# Designing a nanobody against a Muscinae single domain-containing protein

The target is a single domain-containing protein from Muscinae, possibly just one domain of it: MFHKQYIVAILLLALLAPTIKARDFQSYGHKKHPTLDDHCYFKDHNLTIKVNETIFPTNIEDYCYKMFCRRFEDDYVIDVSFCPGATLVCGKRDYSKPFPECCGICE

The starting nanobody, numbered sequentially along the chain, is: QVQLVETGGGLVQPGGSLRLSCTASGFTFSLRAMNWVRQAPGKGLEWLSGISGSFSPTYYADSVKGRFTISRDNAKNTLYLQMNSLQPDDTAVYFCARLNNSISSKKKDYWGQGTQVTVSS

The two are predicted to dock like this:
């Protein structure tokens, strides 16, 4: 009896949870390097990332990302972190810096 | 050489929807951040939304968040703005822009000619 009441309350709280919003993060599959084992490849700017390593590309215009290479089953995946929300309005990018410093700050 | 051309503006009733397009040429569209900006009559420029290159994360001003959706089709070199729940205060000229928001870059801003959106009964 008490278990049913808690289960219903937990389900109601889950239904009231915030909807998934635009995230600062996305995973991209099918990123196996064409010739190097245990590496991801991303064709924009010819980026190579060893599995389980992270890169923070610098000195590329409009490119402020954190990129992490991992395996998932038989696939190669790049996890990408993005600059927060509406920072384009109040902050200036500095592409000479690694993520997250390249996102800029509001003044 | 850089050209941005907006289309899809027009007259729409309050509560209506409209989709703007911006065709780009003269640069590698897929690698660059793109923006929508509007100017209401007698007012300054208002940045609405941006979309970054490569991975295309999206950014919105609070005034349009939840009503407007920016997207891009890199194969067609085209930027979009889907506008829903339009109200009279959304009446403006809407510009597609490639803005320089870098503190270290000397690159210029590039603007289209704009497309008029009028929300009226």

All structures and binding outcomes here are computed, and none has been tested by experiment.

1. What happens with N101V, given that Asn101 in the nanobody's CDR3 pairs its backbone with that of target Arg93? The candidate is predicted to bind more weakly, so the starting sequence remains the working design. The valine variant cannot be placed reliably on the target, and since valine could in principle make the same backbone bond, the cause is unclear.

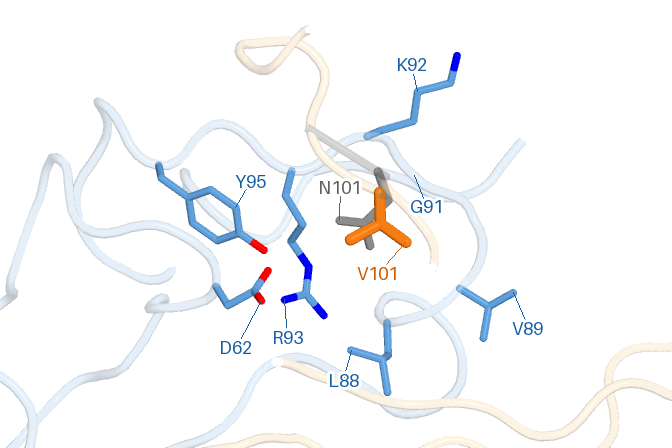
N101V is shown near target Asp62, Leu88, Arg93 and Tyr95, with the old side chain gray, the new one orange and target residues blue. In every panel, a dashed line is a polar contact in that particular model; the text follows the consensus of the predictions, so the two can differ.

2. Gly53 in CDR2 hydrogen-bonds through its backbone to target Tyr65, so what does G53K do? It is expected to reduce affinity sharply, and glycine stays. No trustworthy binding geometry emerges, though a plausible inference is that this turn lacks room for a long side chain or needs glycine's flexibility.

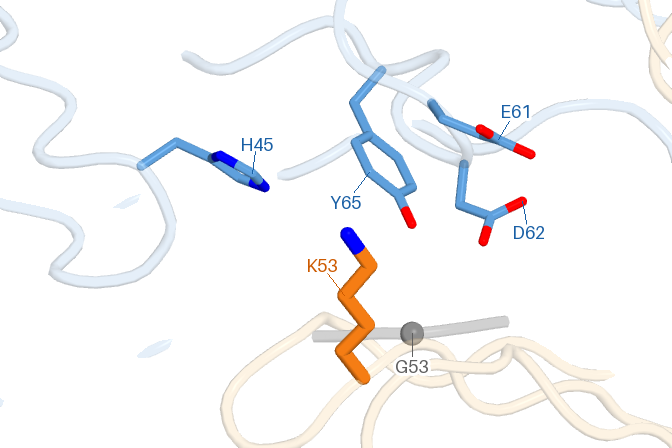
G53K is shown with target His45, Glu61, Asp62 and Tyr65.

3. How does P57I fare, replacing a CDR2 proline that rests against target Tyr65 and Phe82? It outperforms the start in silico and becomes the working design. Ile57 touches only Phe82, while the nanobody's Gly53 loses its bond to Tyr65 and its Phe55 loses contact with Phe82. These losses do not explain the gain; perhaps the loop settles more comfortably without proline's rigid ring.

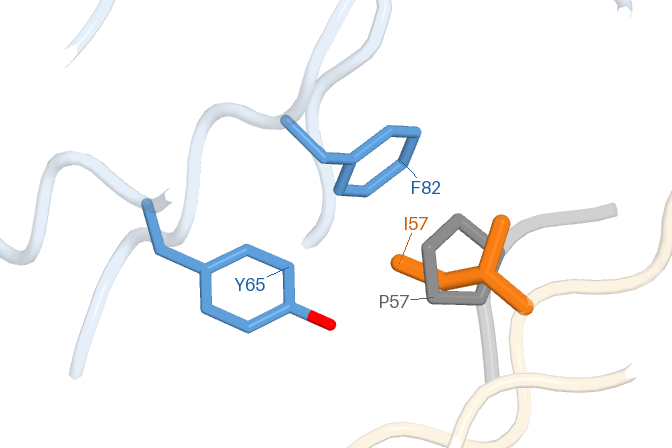
P57I is shown with target Tyr65 and Phe82.

4. Tyr59 in CDR2 now lies against target Leu88; what follows when Y59F removes its hydroxyl? Predicted binding is about the same, and tyrosine is kept. Phe59 contacts target Phe82, Gly85 and Leu88, and the nanobody's Ser54 gains a hydrogen bond to target Tyr63. The ring probably matters more than the hydroxyl on this nonpolar patch.

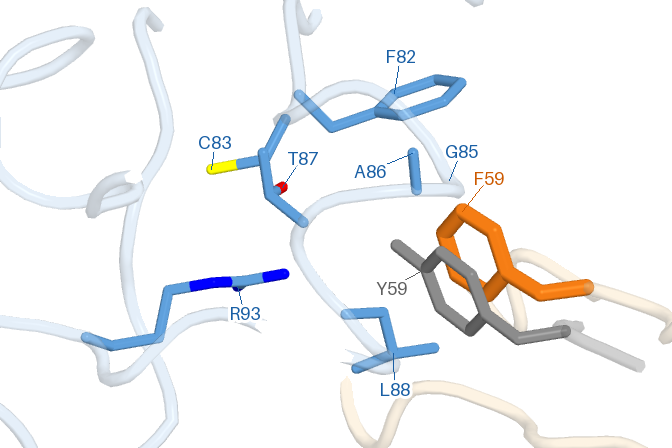
Y59F is shown with target residues including Phe82, Gly85 and Leu88.

5. What about S54D, where the CDR2 serine touches target Phe42 and Tyr63 and hydrogen-bonds to Asp44? Expected affinity hardly moves, so serine stays. Asp54 keeps the aromatic contacts and bonds to target His45 and, through its backbone, Tyr65, but sits near the like charge of Asp44. Elsewhere, CDR3 gains backbone bonds while CDR1 loses contacts, so the gains and costs may cancel.

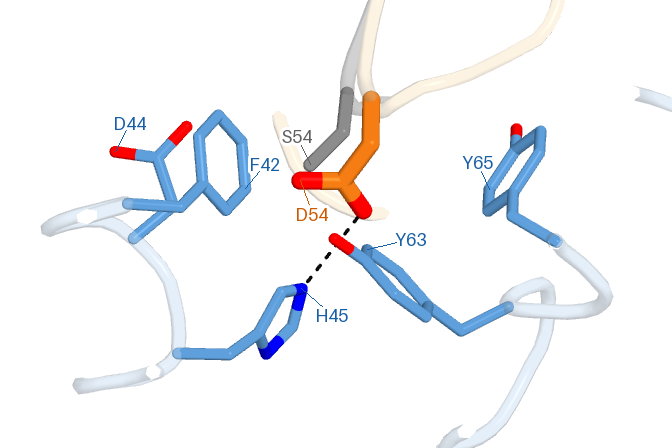
S54D is shown with target Phe42, Asp44, His45, Tyr63 and Tyr65.

6. Ser105 in CDR3 only grazes target Glu61; what comes of S105K? The candidate performs on a par with the working design in silico and is set aside. Although the nanobody's Ser54 gains a bond to target Tyr63, Lys105 finds no lasting partner, suggesting that a nearby opposite charge does not guarantee a salt bridge.

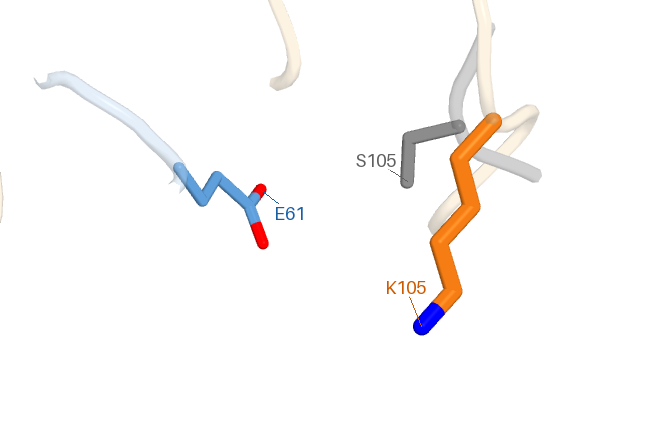
S105K is shown with target Glu61.

7. What does T28P do at a CDR1 threonine that makes no persistent contact with the target? Predicted binding is essentially unchanged, and threonine remains. Proline also stays clear of the target, so any stiffening of the loop seems to matter little.

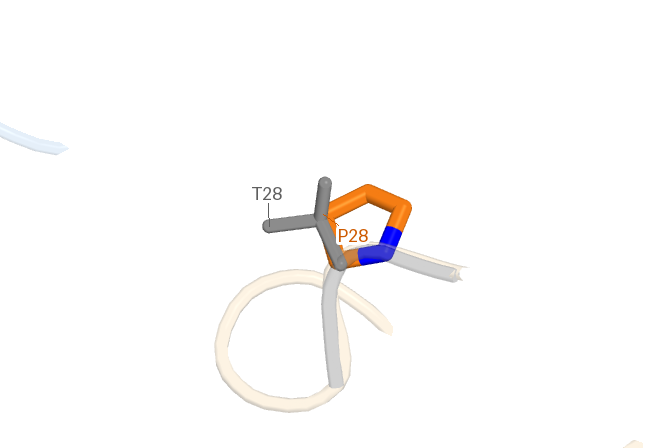
T28P is shown with no target residue close enough to draw.

8. Ser52 in CDR2 just brushes target Tyr65, so how does S52I turn out? It is predicted to impair binding and is dropped. Ile52 makes only glancing contact with target Asp62, Tyr65 and Leu88. Its branched bulk may disturb the loop without finding a snug fit in return.

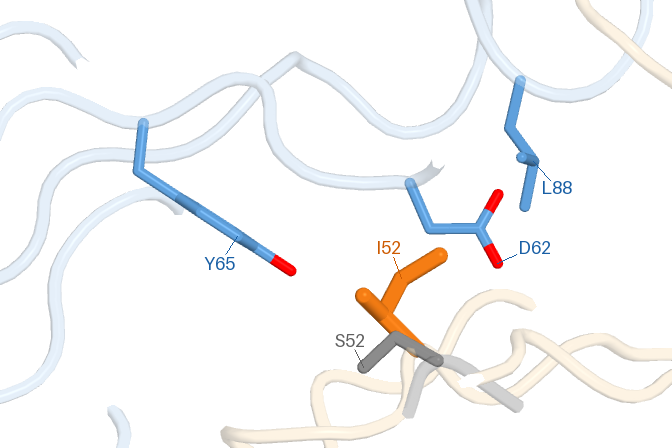
S52I is shown with target Asp62, Tyr65 and Leu88.

9. Phe55 in CDR2 sits among target Tyr28, Phe42, Tyr63, Tyr65 and Val80; what is the effect of F55V? The candidate underperforms in silico, and phenylalanine stays. Val55 still touches Tyr28, Phe42 and Tyr65, with a backbone bond to Tyr28, but no longer reaches Tyr63 or Val80. Valine probably underfills this aromatic pocket, and a new bond from the nanobody's Ser102 to target Arg93 does not compensate.

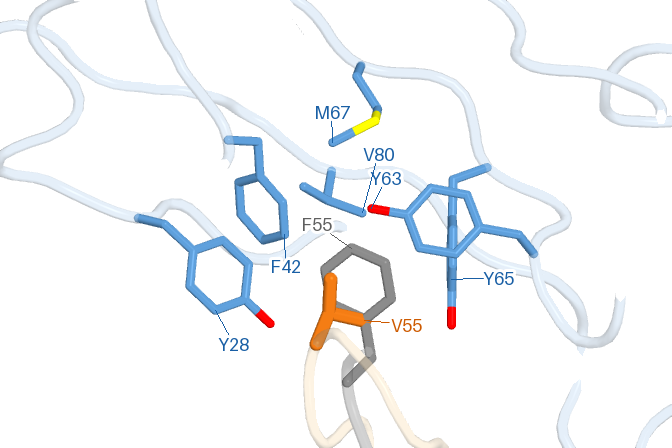
F55V is shown with target Tyr28, Phe42, Tyr63, Tyr65, Met67 and Val80.

10. What if S54K puts lysine in place of the serine that bonds to target Asp44 and touches Phe42 and Tyr63? This candidate is predicted to bind far more weakly and is discarded. Lys54 forms a salt bridge with Asp44 and still meets Phe42, but loses Tyr63. Since the shorter aspartate is tolerated, length is a likelier problem than charge.

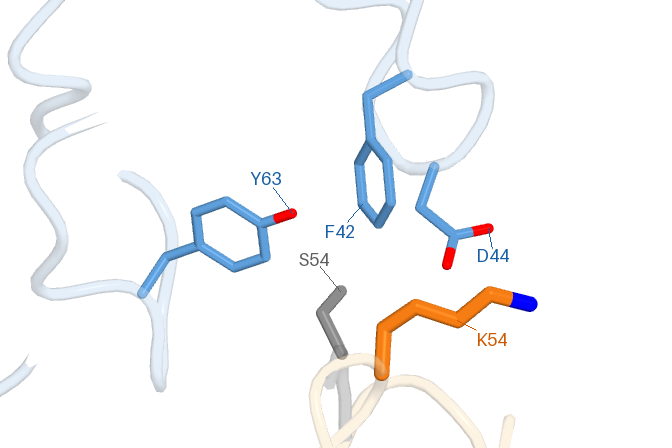
S54K is shown with target Phe42, Asp44 and Tyr63.

11. Leu31 in CDR1 leans on target Asp44 and His45; how does L31F compare? Expected affinity stays level, so leucine is retained. Phe31 touches the same residues, which suggests that this polar patch has little more to offer a larger hydrophobic group.

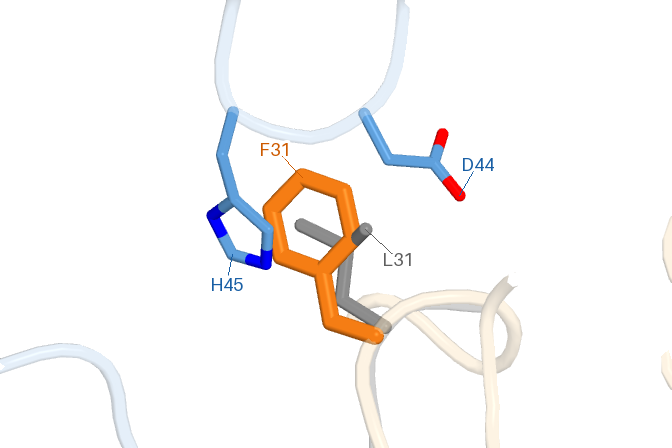
L31F is shown with target Asp44 and His45.

12. What follows from R32Y, when Arg32 in CDR1 forms salt bridges with target Glu61 and Asp62? The candidate roughly matches the working design in silico, and arginine stays. Tyr32 rests against Glu61 without the salt bridges. New hydrogen bonds, from the nanobody's Ser54 to target Tyr65 and from its Asn101 to target Asp62 and Lys92, may make up the difference.

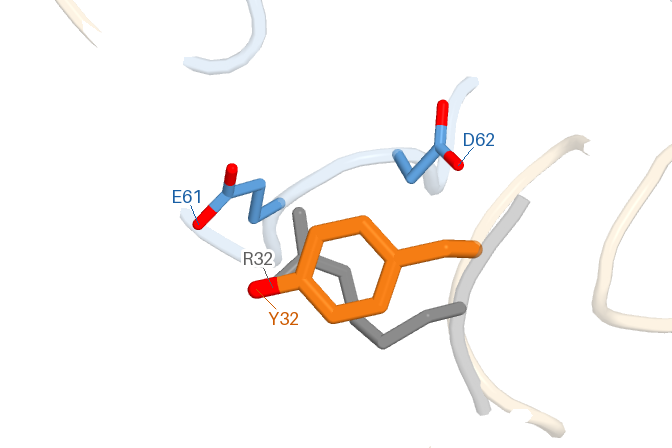
R32Y is shown with target Glu61 and Asp62.

13. Ala33 in CDR1 bonds through its backbone to target Asp62; what does A33I do? The substitution is expected to enhance affinity and joins P57I in the working design. Ile33 keeps that bond and adds side-chain contact with Asp62 and Leu88, while the nanobody's Ser54 gains a bond to target Tyr63. The larger side chain probably fills space that alanine leaves empty.

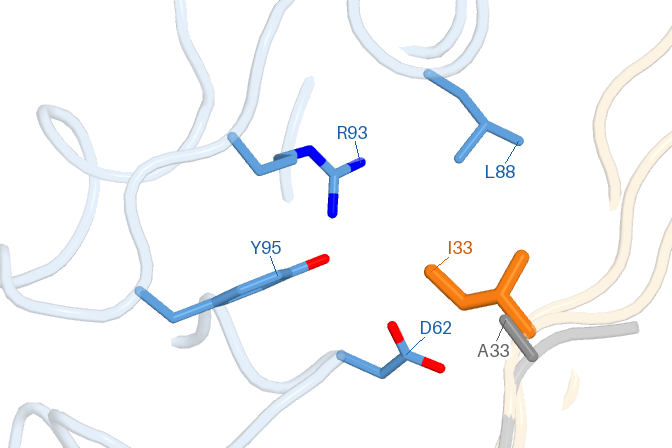
A33I is shown with target Asp62, Leu88, Arg93 and Tyr95.

14. The nanobody's Asn101 now hydrogen-bonds to target Tyr95 as well as the backbone of Arg93, so how does N101I fare? Predicted binding changes little, and asparagine is kept. Ile101 pairs with the backbone of target Lys92 and Arg93 and lies against Leu88 and Arg93, perhaps offsetting the lost Tyr95 bond. The contacts do not show why valine fares worse, though it is tested in an earlier working design.

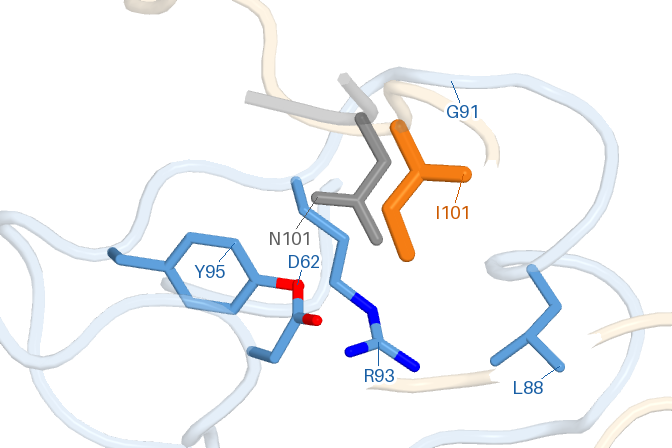
N101I is shown with target Asp62, Leu88, Gly91, Arg93 and Tyr95.

15. What happens when I33V shortens the nanobody side chain that meets target Asp62 and Leu88? No clear shift in affinity is expected, and isoleucine remains. Val33 preserves those contacts and the backbone bond, although the nanobody's Lys107 loses its salt bridge to target Glu61. Either branched side chain appears large enough for this spot.

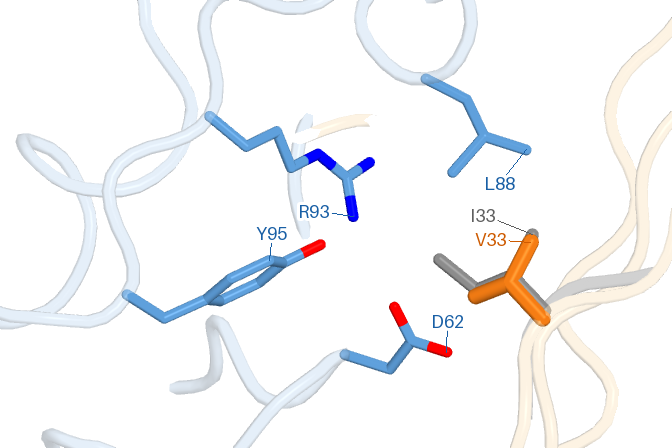
I33V is shown with target Asp62, Leu88, Arg93 and Tyr95.

16. Ile103 in CDR3 lies along target Lys92, Arg93 and Asp94 and pairs with the backbone of Arg93; what comes of I103R? The candidate is predicted to bind more tightly and becomes the working design. Arg103 keeps the Arg93 pairing and the Lys92 contact, and adds hydrogen bonds to the backbone of Gly91 and Lys92. No salt bridge to Asp94 appears, so the benefit more likely comes from this extended hydrogen bonding.

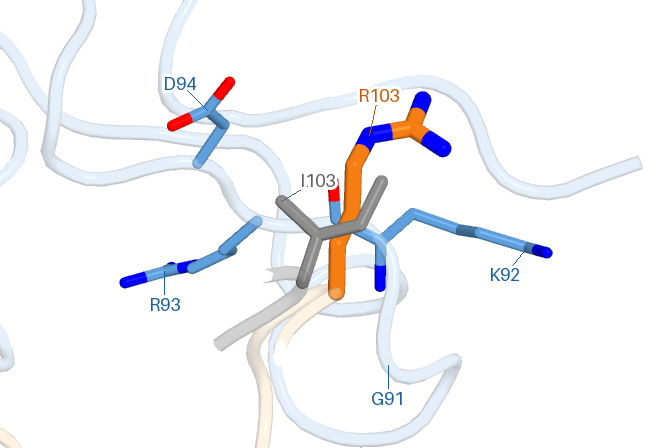
I103R is shown with target Gly91, Lys92, Arg93 and Asp94.

The best design overall carries A33I/P57I/I103R and far outperforms the start in silico, with a confidently modelled interface. Its sequence is: QVQLVETGGGLVQPGGSLRLSCTASGFTFSLRIMNWVRQAPGKGLEWLSGISGSFSITYYADSVKGRFTISRDNAKNTLYLQMNSLQPDDTAVYFCARLNNSRSSKKKDYWGQGTQVTVSS

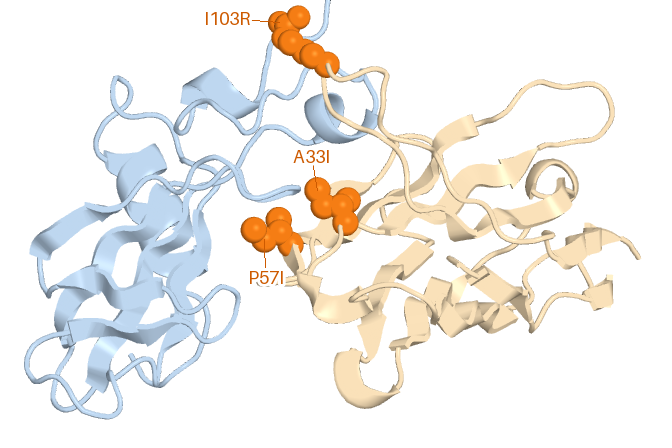
The final complex is shown with the target pale blue, the nanobody pale orange and the side chains from A33I/P57I/I103R as orange spheres.

What, then, does this target want from a binder? In CDR2, the predictions favor a large aromatic residue at 55 for the pocket formed by target Tyr28, Phe42, Tyr63, Tyr65, Met67 and Val80. They also favor isoleucine at 57 against target Phe82 and an aromatic ring at 59 beside Leu88. In CDR1, they favor a branched hydrophobic residue at 33, touching target Asp62 and Leu88. The nanobody's Arg32 and Lys107 complement the acidic patch at target Glu61 and Asp62, though either residue's salt bridging can be lost at little predicted cost.

In CDR3, positions 101 and 103 pair with the target backbone from Gly91 to Arg93, with asparagine or isoleucine acceptable at 101 and arginine preferred at 103. The predictions argue against valine at 55 or 101 and against bulky side chains at 52 to 54, even where one offers a salt bridge.